# Antibody Fv design against the bacterial S23 ribosomal protein

Target, S23 ribosomal protein: MHKFKELKVWQKAMELVKETYIITSQLPKSEQFGLISQINRCAVSIPSNIAQGAGRNSPKEFLHFLSISNGSAYELETQLLLTEELGFTKQENLQKHFELINEVCSMNYALQNHLKHK

Starting Fv: VH: EVQLVQSGAEVKKPGASVKVSCKASGYTFKYYYIHWVRQAPGQGLEWIGGIFPNRGNTKYRQKFQGRVTMTADTSTSTVYMELSSLRSEDTAVYYCARFLEAVNDDDDPLRVDVWGQGTLVTVSS VL: DVQVTQSPSSLSASVGDRVTITCRSSQSVSSFSGNNELSWYLHKPGKAPQLLIYEASNRASGVPDRFSGSGSGTDFTLTISSLQPEDFATYYCMQKYLMSATFGQGTKVEIK

Backbone model:
């Protein structure tokens, strides 16, 4: 469906993916197949599940994919916190990522709530 | 309907603290930012800071950093703003607000811009 | 921190006049999302601020079409095409990005 590109939550999630790839490019190369791979895949799943849900004819299925997308947002947050705890990143370098995650979650839950009451 | 209802007026002495409450209703409280804005007599609107209640994440305007604390209680759908080391220039009406967030659907609950009724805080000797 | 400057700080006008207020931001808010850009508020003494325009150009629900917003990047304009008696108030632009917000200093529109 062409309309998923008009969803503000999808657009914000795409921004989060871009910022995530920027920070993971700065992680140690020894993590290429560890945290770098996991974080990037998790980040990509956020907008991917929004788009897949938007392509369904069922509000129930859309809600399901929005729920999966939000689960991936929390997983991404956990993995970014882990990069800080392991000393691969500094807290100030992740501030924007956490703000983006919060905004994506807020928009996602608002959209879910909207769909539940339609 | 979406509502923000604030605690009543306060009179404080310089050096004291004030804690203003903002109770939300009519929406899923924990997933929307709540902001605090004040207006001193004869002055413009001034953003103080905001909180995301789900995680308790806060961001404050630099001039308030170190004097303001915002917290949220999701069980009561209430946000608190505490301002310490009060001065006479902190005399103002304090508002809590949920700003409109842009989404694609005109019926979306995020398309609501809601302000509390305001709380007058007077700081005088 | 983002700085937001309005012009003029006050103006006098008559009912029916066209009024233009400008807002200039120290930083461009250009993002993939585009959703935390510039808003315009109306504020009267003793009442909470009322949203007029969001994302630079979208009228909020219930706002008359005499109010319009335009601009992008760092320069934004609120236009009132034909001023009505209820429009005498103070107007604020607000730039919002993620959790942060900054108000302009305000423009007071007074009756001539």
């Amino acid at each position: 469906m062409h309309k998923f590109k008009e969803l503000k939550v999808w657009q914000k999630a795409m921004e989060l993916v871009k910022e995530t790839y920027i920070i993971t490019s700065q992680l140690p190369k020894s993590e290429q197949f560890g945290l770098i791979s996991q974080i990037n895949r998790c980040a990509v799943s956020i907008p991917s599940n929004i788009a897949q849900g938007a392509g369904r004819n069922s509000p129930k299925e859309f809600l399901h994919f929005l729920s999966i997308s939000n689960g991936s947002a929390y997983e991404l947050e956990t993995q970014l916190l882990l990069t800080e705890e392991l000393g691969f990143t500094k807290q100030e370098n992740l501030q924007k990522h956490f703000e983006l995650i919060n905004e994506v979650c807020s928009m996602n839950y608002a959209l879910q709530n909207h769909l539940k009451h339609k | 309907e979406v509502q923000l209802v604030q605690s009543g007026a306060e009179v404080k002495k310089p050096g004291a603290s004030v804690k203003v409450s903002c109770k939300a209703s009519g929406y899923t409280f924990k997933y929307y930012y709540i902001h605090w804005v004040r207006q001193a007599p004869g002055q413009g609107l001034e953003w103080i800071g905001g909180i995301f209640p789900n995680r308790g994440n806060t961001k404050y305007r630099q001039k308030f950093q170190g004097r303001v604390t915002m917290t949220a209680d999701t069980s009561t759908s209430t946000v608190y703003m505490e301002l310490s080391s009060l001065r006479s220039e902190d005399t103002a009406v304090y508002y809590c607000a949920r700003f409109l967030e842009a989404v694609n659907d005109d019926d979306d609950p995020l398309r609501v811009d809601v302000w509390g009724q305001g709380t007058l805080v007077t700081v005088s000797s | 921190d983002v700085q937001v400057t309005q012009s003029p700080s006050s103006l006098s006008a008559s009912v029916g006049d066209r009024v233009t207020i400008t807002c200039r931001s120290s930083q461009s808010v250009s993002s993939f999302s585009g959703n935390n850009e510039l808003s315009w508020y109306l504020h009267k003494p003793g009442k909470a601020p009322q949203l007029l325009i969001y994302e630079a150009s979208n009228r909020a629900s219930g706002v008359p079409d005499r109010f319009s917003g335009s601009g992008s990047g760092t320069d934004f304009t609120l236009t009132i095409s034909s001023l009505q008696p209820e429009d005498f108030a103070t107007y604020y632009c607000m730039q919002k990005y993620l959790m942060s917000a900054t108000f302009g200093q305000g423009t007071k529109v007074e009756i001539k």

The site is mostly helical. It takes in an early stretch of the target from Glu6 to Glu15, a patch at Tyr74 and Glu77, and a long face from Lys96 to Lys118. All structures and binding effects here are inferred by computation, not measured.

Antibody residues are marked VH or VL and numbered sequentially along each chain, while unmarked residues belong to the target. Each mutant is made from and compared with the reference, the best design so far.

## CDR-H2 and CDR-L1

By the model's reckoning, the VH Arg55→Lys + VL Phe32→Arg mutant is about as good a binder as the starting Fv, which remains the reference. Lysine keeps the salt bridge to Glu77, rests against Tyr74 and hydrogen-bonds to Asn102. VL Arg32 gives up the phenylalanine's contact with Met14 and finds no lasting partner. Gains and losses may cancel.

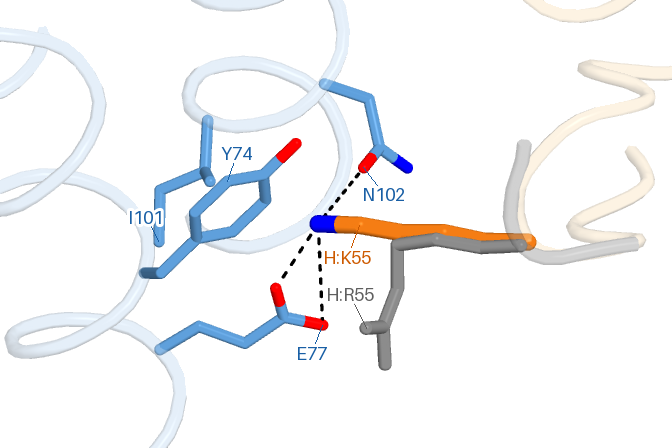
VH Arg55→Lys, with the old side chain gray, the new one orange, and target Tyr74, Glu77 and Asn102 blue. Throughout, dashed lines are the polar contacts of just the one model drawn; a bond that most other predictions lack is treated as absent in the text.

## CDR-H1 and the CDR3 loops

Predicted affinity following VH Thr28→Asp + VH Tyr33→Pro + VH Glu101→Ile + VH Val103→Leu turns out higher, and all four changes enter the reference. The old CDR-H3 residues only grazed the target. Now VH Ile101 lies against Met107, while VH Leu103 covers Met107 and Ala110 and makes a main-chain hydrogen bond with Lys8. VH Asp28 gains a hydrogen bond to Tyr109, and VH Pro33 loses the tyrosine's bond to the Glu103 backbone. Burying the nonpolar patch around Met107 plausibly helps, though no change is tested alone.

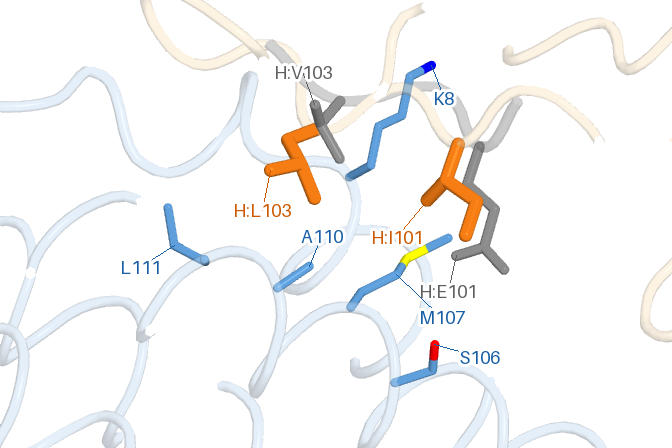
VH Val103→Leu and VH Glu101→Ile with target Lys8, Met107 and Ala110.

The predicted affinity class for VL Asn35→Trp + VL Leu98→Glu is severely compromised. Tryptophan trades a hydrogen bond to Lys8 for one to Gln11 and leans on both residues. VL Leu98 had nestled against Lys96, Glu99 and Leu100, whereas glutamate puts a negative charge near Glu15 and Glu99. Repulsion and lost packing are likely costs, and neither change is kept.

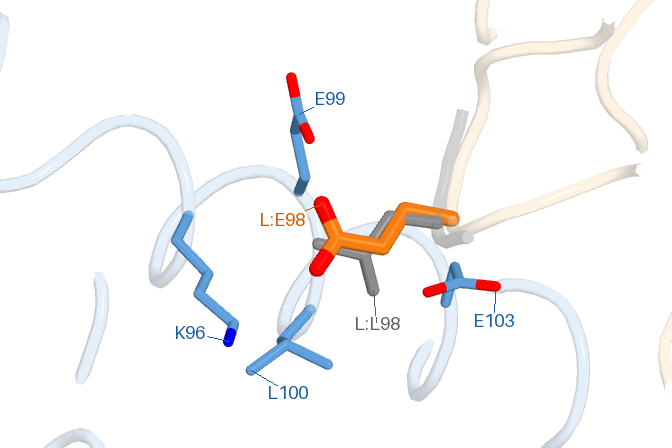
VL Leu98→Glu with target Lys96, Glu99 and Leu100.

Computationally, the mutant carrying VH Tyr32→Phe + VH Ala102→Pro + VH Asp105→Ser + VL Leu98→Gly binds unfavorably compared with the reference and is set aside. VH Phe32 holds Ala110 but loses Tyr109, and proline meets Lys8 as alanine did. Serine drops the aspartate's hydrogen bonds to His2 and His114, while glycine removes the leucine's packing around Leu100. These two truncations seem the likeliest causes.

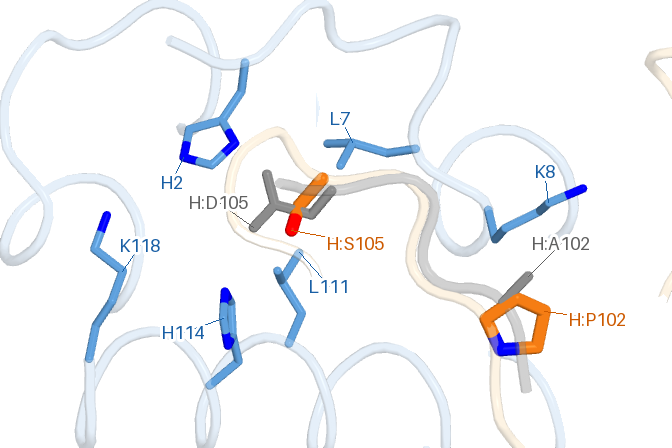
VH Asp105→Ser and VH Ala102→Pro with target His2, Lys8 and His114.

## CDR-H2 and the VL loops

Introducing VH Arg55→Ile + VL Ser31→Lys + VL Tyr97→Trp + VL Met99→Tyr sharply lowers predicted affinity, so the reference stands. The mutant cannot be placed reliably on the target, leaving its contacts unknown. Isoleucine could not replace the arginine's salt bridge to Glu77, and tryptophan lacks the hydroxyl of VL Tyr97, a residue that hydrogen-bonded to Glu15 and Lys96. The other two positions had made only marginal contact.

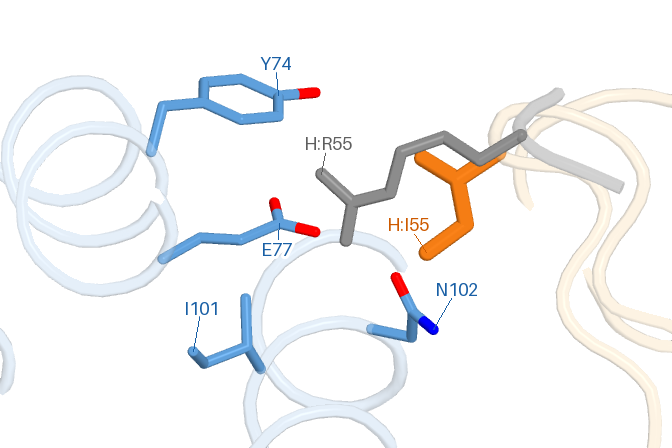
VH Arg55→Ile, laid onto the reference's pose, with target Tyr74, Glu77 and Asn102.

The model rates VH Arg55→Lys + VL Glu55→Gln about level with the reference, which is retained. Lysine reproduces the arginine's interactions with Tyr74, Glu77 and Asn102, again suggesting that either cation serves. VL Gln55 stays against Lys8 without the glutamate's salt bridge, so that charge pair appears dispensable here.

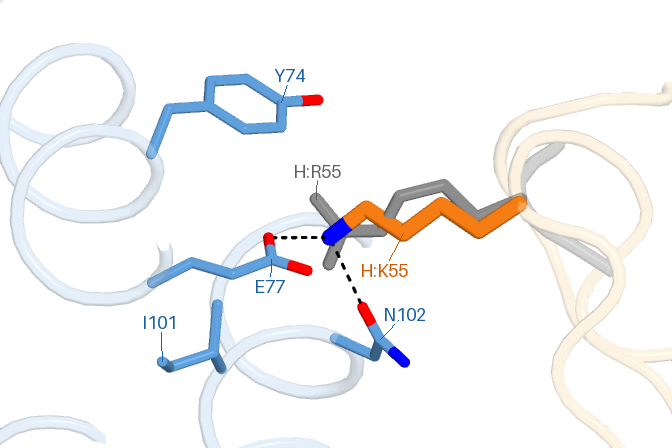
VH Arg55→Lys with target Tyr74, Glu77 and Asn102.

Computed affinity following VH Phe52→Ile + VL Leu98→Val turns out much lower, and both changes are dropped. Isoleucine keeps Asn102 but loses the ring's contact with Glu103. Valine holds Glu99 and Leu100 but no longer reaches Lys96. Both replacements are still hydrophobic, so size and shape probably matter at one or both positions.

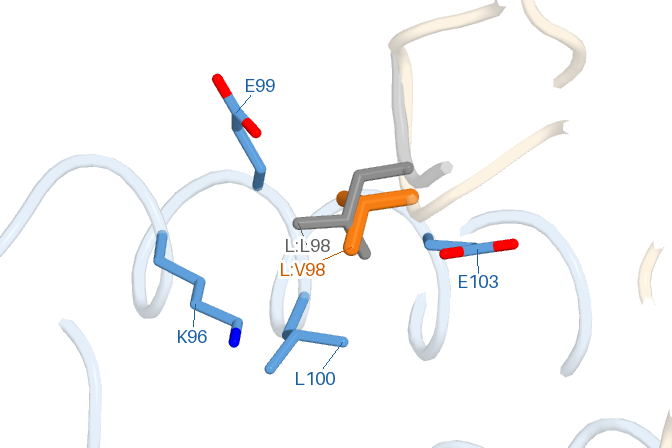
VL Leu98→Val with target Lys96, Glu99 and Leu100.

## CDR-H1 and neighboring loops along the helix

The modelled affinity class for VH Tyr32→Lys + VH Asp105→Asn is compromised, and the reference is unchanged. Lysine loses the tyrosine's packing against Tyr109 and Ala110. Asparagine keeps Leu111 and a hydrogen bond to His114, but not the bond to His2. Either the new charge in CDR-H1 or the missing carboxylate in CDR-H3 could be responsible.

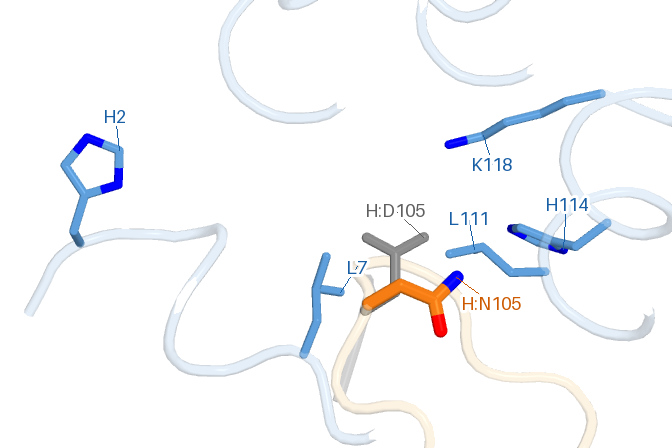
VH Asp105→Asn with target His2, Leu111 and His114.

Computationally, VH Tyr31→His + VH Phe52→Met + VH Asn57→His + VL Tyr97→Ala binds less favorably than the reference and is not carried forward. VH His31 preserves the contacts with Ser106 and Tyr109, and VH His57 adds hydrogen bonds to Glu77 and Asn102. However, methionine loses Glu103, alanine abandons Glu15 and Lys96, and neighboring VL Leu98 slips off Glu99 and Leu100. The added bonds apparently do not compensate.

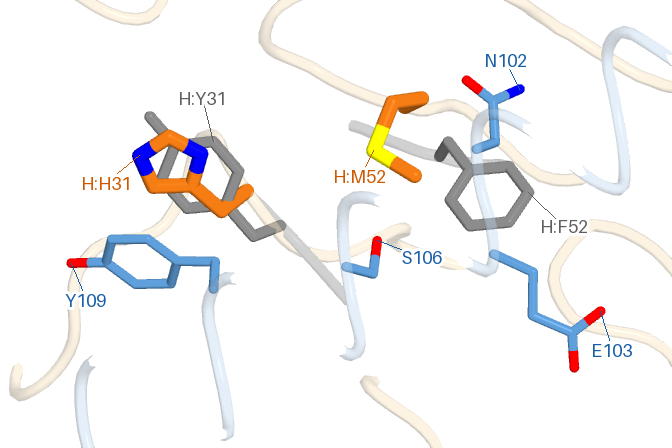
VH Tyr31→His and VH Phe52→Met with target Asn102, Glu103, Ser106 and Tyr109.

Introducing VH Tyr32→Leu + VH Ala102→Pro raises predicted affinity, and this mutant becomes the reference. The local contacts do not explain the gain: leucine only brushes Ser106 and Ala110, and proline sits against Lys8 as alanine did. Elsewhere, VH Phe52 gains packing with Ser106 and VH Lys59 with Glu99, so the loops may seat better. Proline's presence here also suggests that it was not the main problem in the earlier mutant that carried it.

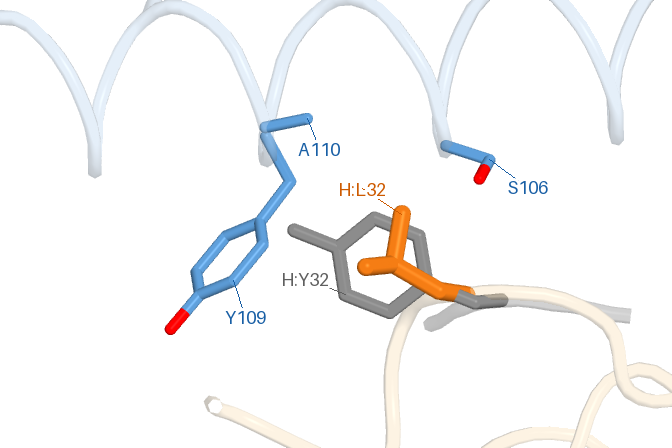
VH Tyr32→Leu with target Ser106, Tyr109 and Ala110.

## The Glu77 and Met14 patches

By the model's reckoning, VH Arg55→Tyr + VH Asp106→Pro + VL Ser30→Gly + VL Phe32→Leu is a far weaker binder than the new reference and is discarded. Tyrosine engages Tyr74 but forfeits Glu77 and Asn102. Proline loses the backbone hydrogen bond to His114, and leucine fails to hold Trp10 and Met14 as phenylalanine did. VL position 30 has no stable contact before or after, so the other three changes are likelier causes.

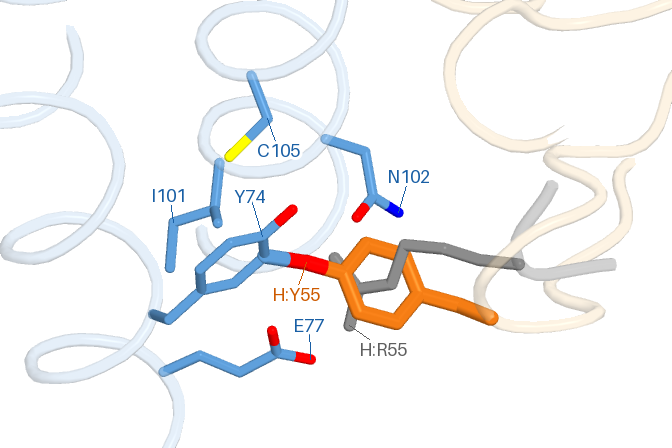
VH Arg55→Tyr with target Tyr74, Glu77 and Asn102.

Predicted affinity following VH Tyr31→Met + VH Arg55→His + VL Phe32→Tyr + VL Leu98→Gly turns out far lower, and the reference holds. VH Met31 retains Ser106 and Tyr109, and VL Tyr32 still covers Trp10 and Met14. The damage more plausibly comes from histidine, which loses the Glu77 salt bridge, and glycine, which has no side chain to set against Glu99, Leu100 and Glu103.

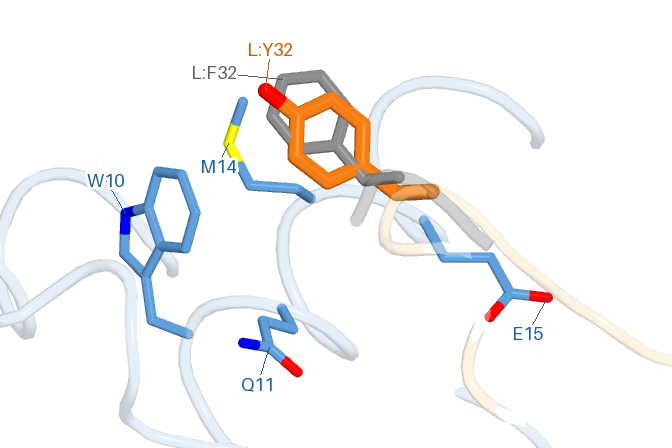
VL Phe32→Tyr with target Trp10 and Met14.

## CDR-H3 with CDR-H2 and CDR-L3

The computed affinity class for VH Asp28→Ser + VH Phe52→Arg + VH Asp106→Trp + VH Asp108→Glu is heavily compromised, so none is kept. Arginine turns packing into a salt bridge with Glu103 and a hydrogen bond with Ser106. Tryptophan exchanges the backbone bond to His114 for contact with His2 and Phe62, and the other two positions stay peripheral. Meanwhile, CDR-H3 loses contacts with Glu6, Met107 and Leu111, and VH Asp105 sits near the like-charged Glu6. Disturbing this loop may outweigh the new interactions.

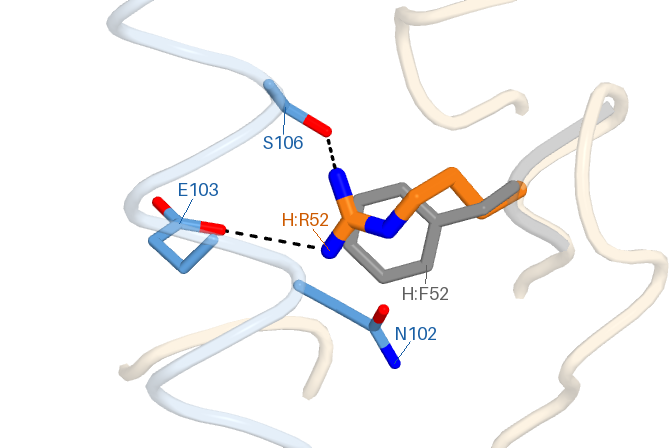
VH Phe52→Arg with target Asn102, Glu103 and Ser106.

Introducing VH Pro102→Trp + VL Tyr97→His greatly lowers expected affinity, leaving the reference in place. Tryptophan still meets Lys8, but CDR-H3 loses packing against Met107 and Leu111 and a backbone bond to His114, perhaps to accommodate the bulk. The shorter histidine does not reproduce the tyrosine's hydrogen bonds to Glu15 and Lys96. Either change could be costly.

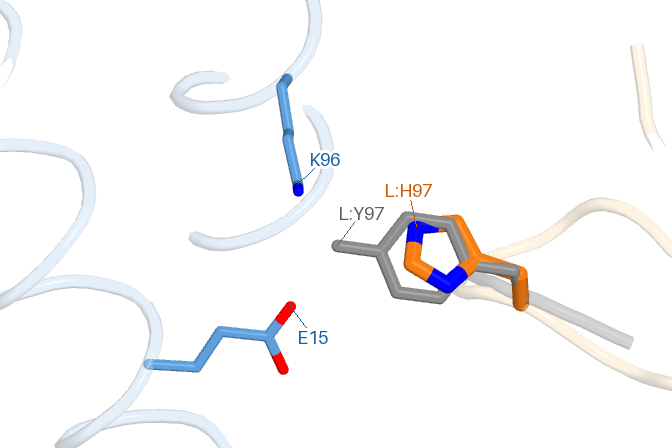
VL Tyr97→His with target Glu15 and Lys96.

## The whole interface

The best design carries VH Thr28→Asp + VH Tyr32→Leu + VH Tyr33→Pro + VH Glu101→Ile + VH Ala102→Pro + VH Val103→Leu. It is predicted to bind far better than the starting Fv, with moderate confidence in the modelled interface.

Final Fv: VH: EVQLVQSGAEVKKPGASVKVSCKASGYDFKYLPIHWVRQAPGQGLEWIGGIFPNRGNTKYRQKFQGRVTMTADTSTSTVYMELSSLRSEDTAVYYCARFLIPLNDDDDPLRVDVWGQGTLVTVSS VL: DVQVTQSPSSLSASVGDRVTITCRSSQSVSSFSGNNELSWYLHKPGKAPQLLIYEASNRASGVPDRFSGSGSGTDFTLTISSLQPEDFATYYCMQKYLMSATFGQGTKVEIK

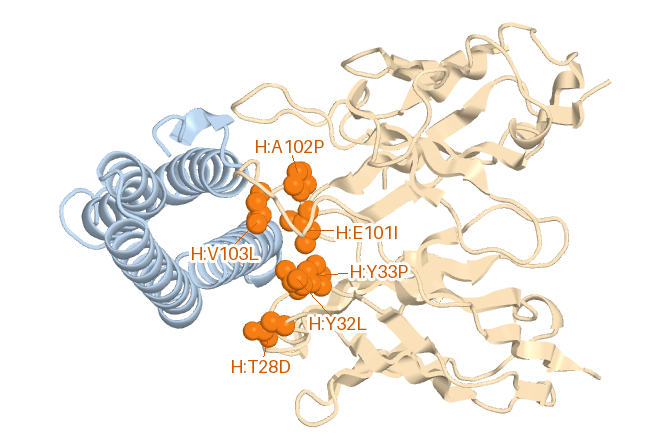
The final complex, with the target pale blue, the Fv pale orange and side chains that differ from the start as orange spheres.

The predictions favor a CDR-H3 with aliphatic side chains at VH 101 and 103 over Met107, Ala110 and Leu111, a compact residue at VH 102, and aspartate at VH 105 beside His114 and Lys118. In CDR-H2 they favor phenylalanine at VH 52 and arginine or lysine at VH 55, facing Glu77. On VL they favor an aromatic ring at 32 against Trp10 and Met14, tyrosine at 97 bridging Glu15 and Lys96, and leucine at 98.

They disfavor shrinking VL 98 or making it acidic, removing the charge at VH 55 or 105, and putting tryptophan at VH 102 or 106. Because every mutant combines changes, each of these preferences is an inference.